# Minibinder variants against a four helix bundle protein

This site on a four helix bundle protein poses a problem of mixed chemistry. Aromatic and aliphatic side chains on its helices lie among charged lysines and polar loops, so a binder has to cover nonpolar surface without stranding polar groups away from water. The binder here is a helical minibinder of 63 residues. All structures and outcomes described are a model's predictions, and none comes from an experiment.

Target sequence: MKNDNVVQIKSYAFAVRIIKVFKFLSEQKKEFILSKQLLRCGTSIGVNIEKAIGGQSGKDFFAKLTISYKEARETHYWIRLLKDTNYLSVDEADSLLKDVEELL

Starting design: DEEDTDELANLLFYYLTNNAVVHKYTPEDTIELYRLAARYIIGEETDAKKTIAKVREVAKRGE

The predicted pose of the binder on its target:
């Protein structure tokens, strides 16, 4: 059985959603600059959670969580921008915002 | 202070990583532990001793 760490599970699922959003923006909206930023920061949330869990100390754990939090805030910003510029539908943007807020 | 912050970080590291291997915590308890860490990290909660007490309370639920 895999671990029951719900934050690992949610951050991985969020990263999968971010990859799908990136494909949508790049393929259908021909938006390649902001979507790349969204991809980087959105997937980094889970990467840094994995690094925190794999760390050797509480200090390392906190350091990686701090990075993950900063990436989540950046991701939240990019999603809001894409919503307000009509690159993402309101429904998709609000769903993504709820997901990232749960990771916060 | 730094010593209290180190204690909090080690406590959360122990419970959250030990929880991944052997645990009794519900998914809701795991989320609460991460939220306690996040609130302290972002400065919404500055009292490390208070946060430590809350972490120990949540961990006790999983026993």
């Amino acid at each position: 059985m895999k671990n029951d760490n719900v934050v690992q599970i949610k951050s991985y699922a969020f990263a999968v959603r971010i990859i799908k959003v990136f494909k949508f923006l790049s393929e259908q909206k021909k938006e390649f600059i902001l979507s790349k930023q969204l991809l980087r920061c959105g997937t980094s949330i889970g990467v840094n959670i994995e690094k925190a869990i794999g760390g050797q100390s509480g200090k390392d754990f906190f350091a990686k969580l701090t990075i993950s939090y900063k990436e989540a805030r950046e991701t939240h910003y990019w999603i809001r921008l894409l919503k307000d510029t009509n690159y993402l539908s309101v429904d998709e943007a609000d769903s993504l915002l709820k997901d990232v807020e749960e990771l916060l | 202070d730094e010593e209290d912050t180190d204690e909090l970080a080690n406590l959360l590291f122990y419970y959250l990583t030990n929880n991944a291997v052997v645990h009794k915590y519900t998914p809701e308890d795991t989320i609460e532990l991460y939220r306690l860490a996040a609130r302290y990290i972002i400065g919404e909660e500055t009292d490390a001793k208070k946060t430590i007490a809350k972490v120990r309370e949540v961990a006790k639920r999983g026993e």

Each design is made from the best design so far and compared with it.

1. Changing Phe13 to Ser in the binder's first helix is expected to hurt, and the change is dropped. Neither this design nor the start can be placed reliably on the target, so contacts cannot explain the result. One plausible cost is the loss of a large nonpolar ring.

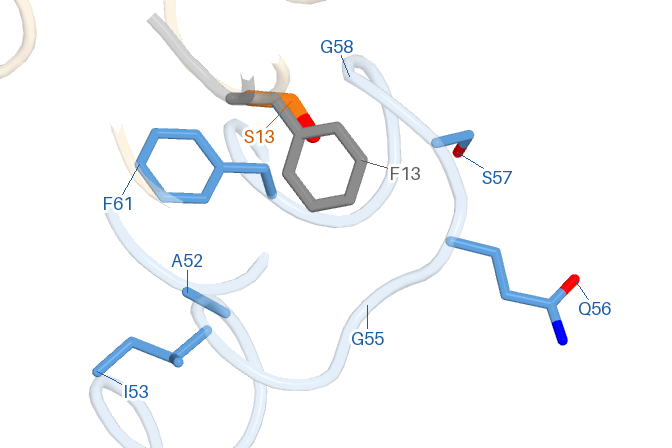
Phe13 to Ser near target Gly55, Gln56 and Phe61, with the old side chain gray, the new one orange and the target's residues blue. In every panel, a dashed line is a polar contact in that particular model; the description keeps to bonds found in a majority of the models.

2. Tyr34 to Ser, Arg35 to Trp and Ile42 to Phe, all in the third helix, are together expected to hurt. They remove one ring, add two and take away a positive charge. The binder's placement is still uncertain, and no single change can be blamed.

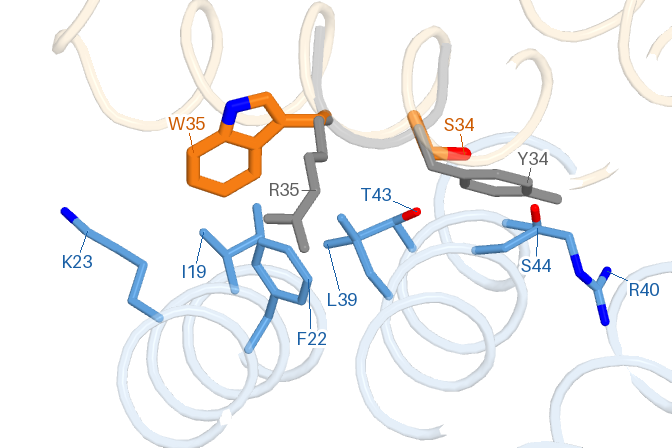
Tyr34 to Ser and Arg35 to Trp, with the old binder laid onto the new pose near target Phe22, Leu39 and Arg40.

3. This design combines Leu12 to Met and Thr17 to Met in the first helix with Pro27 to Leu in the third, and the set is expected to hurt. All the new side chains are nonpolar, but no dependable arrangement with the target emerges, leaving the cause open.

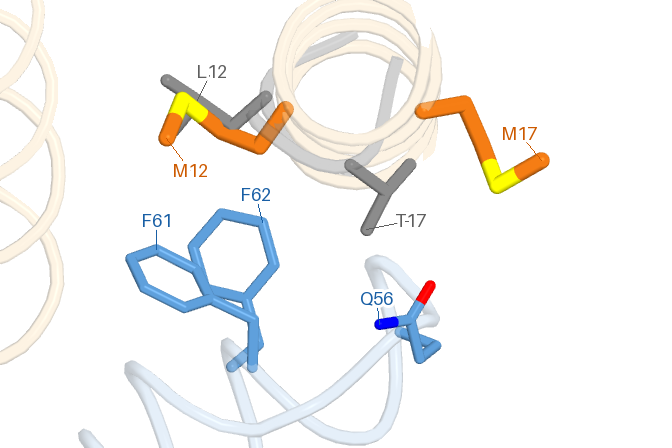
Leu12 to Met and Thr17 to Met, with the old binder laid onto the new pose near target Gln56, Phe61 and Phe62.

4. On its own, Ile42 to Phe is expected to make little difference. The model cannot settle where the binder sits with either side chain, so this says little about how a ring would fit a formed interface.

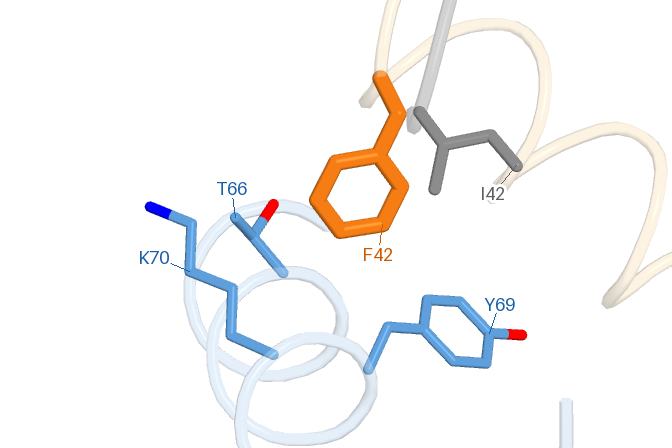
Ile42 to Phe, shown with target Thr66, Tyr69 and Lys70.

5. Phe13 to Tyr, in the first helix, is predicted to be roughly neutral. Unlike the start, this design has a defined placement: Tyr13 lies against the target's stretch from Gly55 to Gly58 and against Phe61, and hydrogen bonds to the Gly55 backbone. Comparison with serine suggests that the ring matters more than a hydroxyl. The start remains the best design so far.

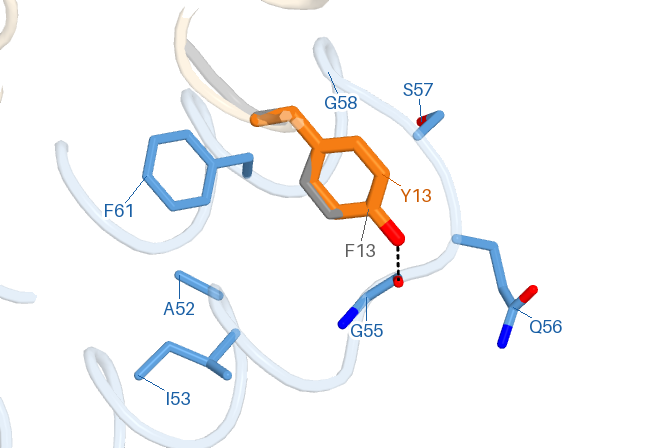
Phe13 to Tyr beside target Gly55, Gln56, Ser57, Gly58 and Phe61.

6. In the third helix, Arg35 to Ala is expected to hurt. Alanine gives up arginine's reach, charge and side-chain hydrogen bond donors, but without a trustworthy complex for either design it is unclear which loss matters.

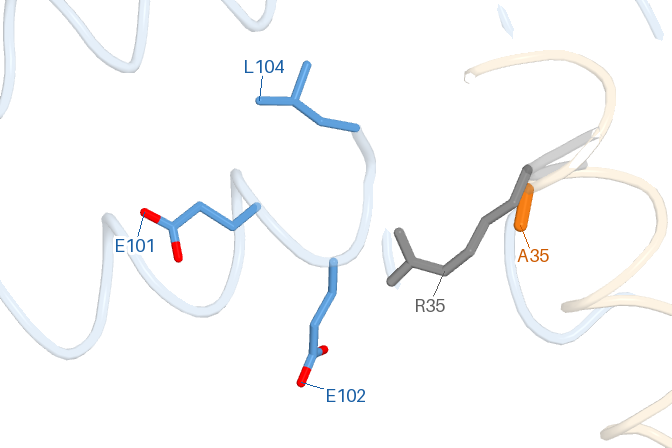
Arg35 to Ala, shown with target Glu101, Glu102 and Leu104.

7. Changing Ala9 to Leu in the first helix is expected to hurt. The larger side chain may crowd its surroundings, although the binder's position is too uncertain to confirm this.

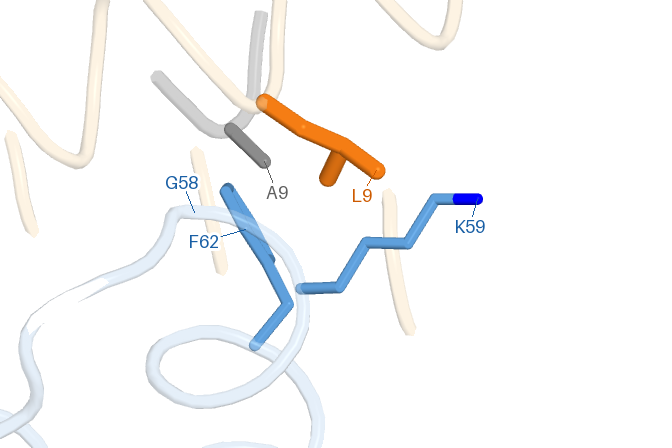
Ala9 to Leu near target Gly58, Lys59 and Phe62.

8. His23 to Arg in the second helix, with Pro27 to Asp and Ile41 to Val in the third, is expected to help greatly. The previously unsettled binder now takes a clear position, with Asp27 against target Val6 and Val41 against target Phe62. Arg23 has no consistent partner on the target. The smaller valine may fit better beside the ring, or replacing proline may adjust the start of the helix, but none of the changes is tested alone. All three carry forward as the best design so far.

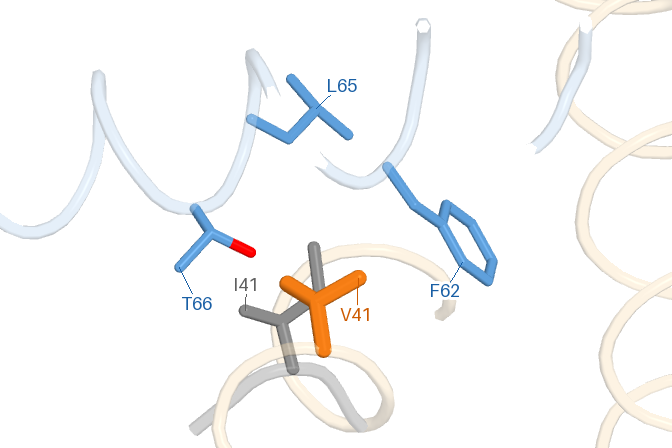
Ile41 to Val beside target Phe62, Leu65 and Thr66.

9. Asp6 to Val, in the binder's first helix, is expected to hurt badly. Both side chains only graze target Lys59, so the contacts alone do not explain the drop. Aspartate can attract a lysine without close packing, and losing that attraction is a possible cause.

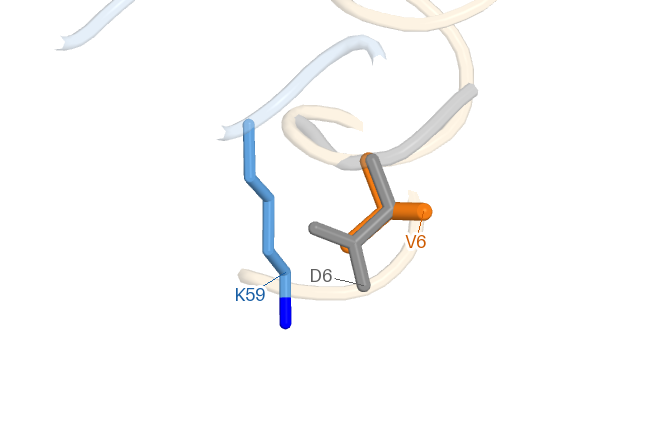
The binder's Asp6 to Val change next to target Lys59.

10. Taken together, Asn19 to Pro in the second helix and Asp27 to Ala and Ile42 to Ser in the third are expected to hurt severely. Pro19 loses the contact that asparagine makes with target Lys2, and Ala27 only brushes target Val6, where aspartate rests against it. Ser42 still meets target Tyr69, and binder Val41 gains contact with target Leu65. Thinner packing or a helix disturbed by proline could be responsible, but the effects cannot be separated.

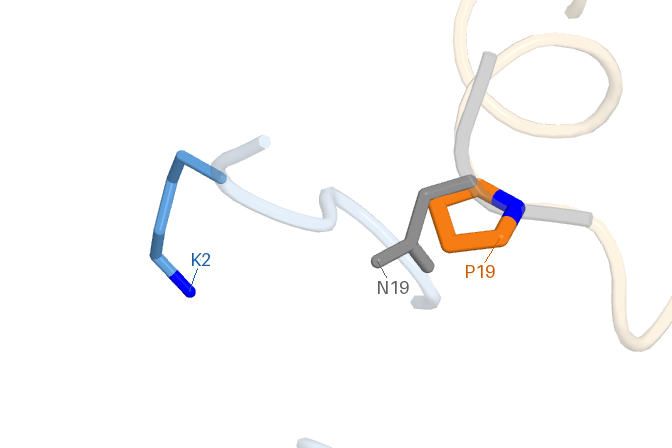
Asn19 to Pro, shown with target Lys2.

11. Ile31 to Leu, in the third helix, is expected to help. Isoleucine touches target Val6, while leucine keeps that contact and also reaches target Lys10. Nearby, binder Tyr34 gains a hydrogen bond to the backbone of target Leu103. Leucine has the same volume but branches farther from the backbone, which may let it meet the nonpolar stem of the lysine. This becomes the best design so far.

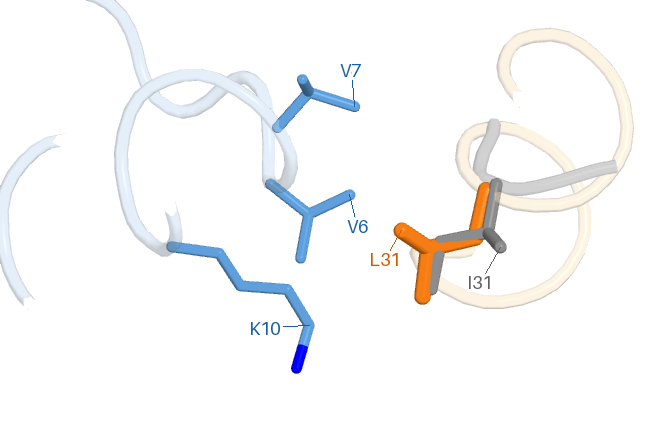
Ile31 to Leu beside target Val6, Val7 and Lys10.

12. Changing Tyr40 to Leu in the third helix is expected to hurt greatly. Tyrosine rests against target Phe62, and with leucine the binder no longer has a reliable placement. An aliphatic side chain apparently cannot replace the ring, whether in meeting Phe62 or in supporting the binder's fold.

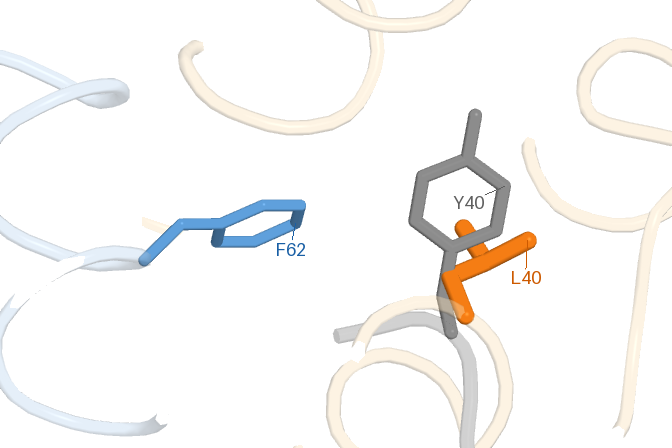
Tyr40 to Leu near target Phe62.

13. In the first helix, Leu8 to Tyr is expected to hurt badly. Leu8 also lies against target Phe62, and the modelled complex becomes uncertain when it is replaced. The space may be too tight or too nonpolar for a ring bearing a hydroxyl.

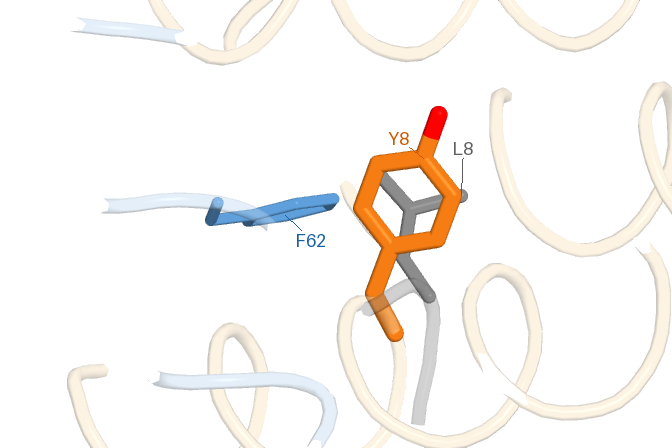
Leu8 to Tyr, shown with target Phe62.

14. Leu12 to Ile, one turn along the same helix, is expected to hurt a great deal. Leucine contacts target Phe62, and isoleucine contacts both Phe61 and Phe62, so lost contacts are not the explanation. Branching next to the backbone may suit the helix or the local packing less well. Touching more residues does not guarantee a better fit.

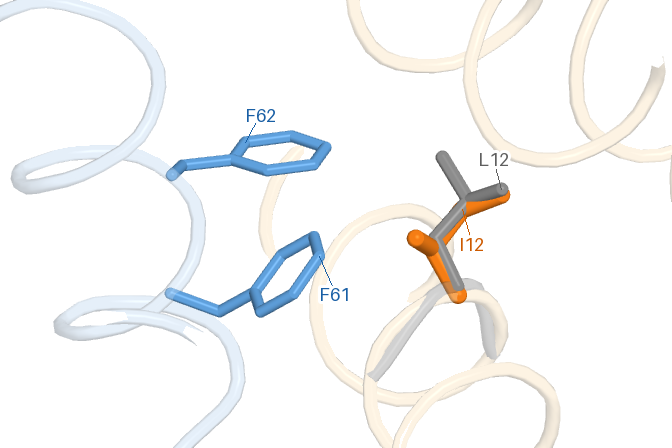
Leu12 to Ile beside target Phe61 and Phe62.

15. Ile42 to Phe, now made in the third helix of design 11, is expected to hurt severely. Isoleucine sits against target Tyr69, whereas phenylalanine leaves the binder without a clear position. The same change is neutral in design 4, perhaps because the start has no settled interface for a bulky ring to disrupt.

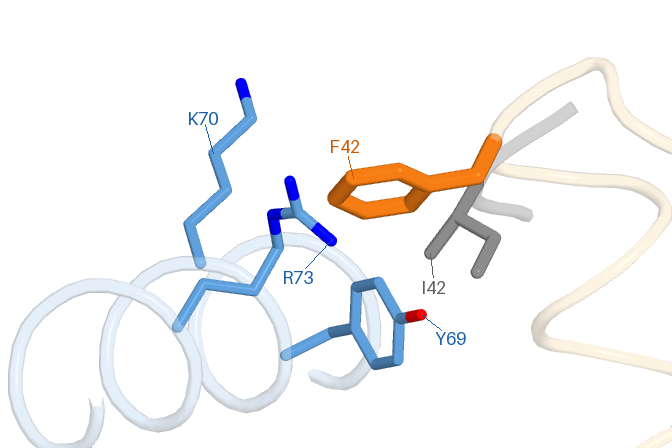
Ile42 to Phe near target Tyr69, Lys70 and Arg73.

16. Arg35 to Lys, in the third helix, is expected neither to help nor to hurt appreciably. Arginine hydrogen bonds to the backbone of target Glu102, and lysine to that of Leu104 instead. Binder Arg23 gains contact with target Asn3, while binder Tyr34 loses its bond to target Leu103. These shifts may cancel, and the alanine result suggests that a long, positive side chain is useful here. Arg35 is kept.

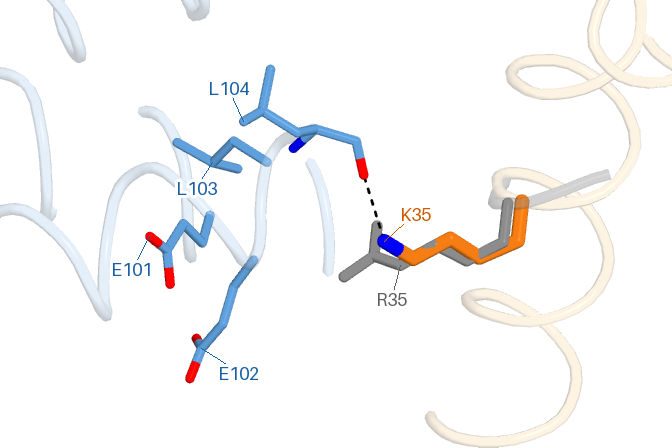
Arg35 to Lys alongside target Glu101, Glu102, Leu103 and Leu104.

17. Changing Ala38 to Ile in the third helix is expected to help. Alanine makes no lasting contact with the target, but isoleucine reaches target Tyr69, as binder Ile42 does one turn away. The added bulk probably fills an empty space beside the ring. The change is kept.

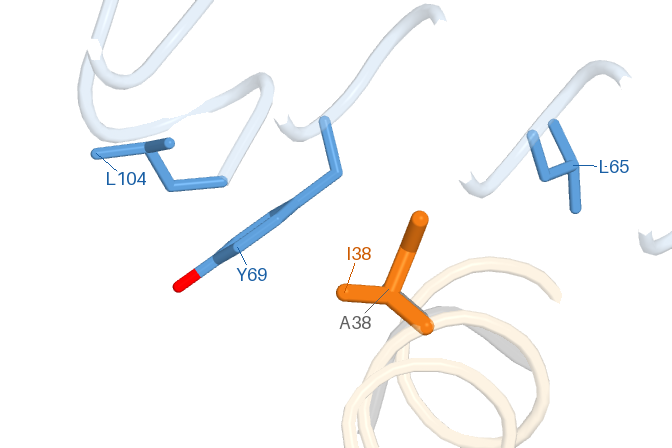
Ala38 to Ile beside target Leu65, Tyr69 and Leu104.

Design 17 is the best overall. It carries His23 to Arg, Pro27 to Asp, Ile31 to Leu, Ala38 to Ile and Ile41 to Val. It is predicted to be far better than the start, and its interface is modelled with confidence.

Final design: DEEDTDELANLLFYYLTNNAVVRKYTDEDTLELYRLAIRYVIGEETDAKKTIAKVREVAKRGE

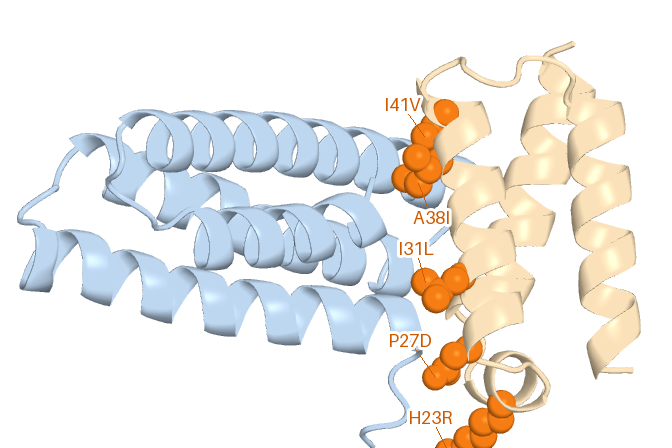
The whole final complex, with the target pale blue, the binder pale orange and the side chains that differ from the start as orange spheres.

The predictions favor closely fitted nonpolar side chains around the target's aromatic rings. Binder Leu8, Ala9, Leu12, Tyr40 and Val41 gather around target Phe62. Binder Phe13, Leu16 and Thr17 cover target Phe61, with either phenylalanine or tyrosine appearing acceptable at position 13. Isoleucines at binder positions 38 and 42 suit target Tyr69, and leucine at 31 suits target Val6 and Lys10.

Polar contacts complete the modelled interface. Binder Asp6 forms a salt bridge with target Lys59, and binder Arg23 hydrogen bonds to target Asn3. Binder Asn10 and Tyr34 bond to the target's backbone at Gly58 and Leu103, respectively.

On the binder, the predictions argue against a nonpolar replacement for Asp6, removing the rings at 13 or 40, trimming 35 to alanine, and adding bulk at 8, 9 or 42. They favor added size at 38, where alanine falls short of the target. Shape also needs judging position by position, since leucine is preferred to the equally large isoleucine at both 12 and 31.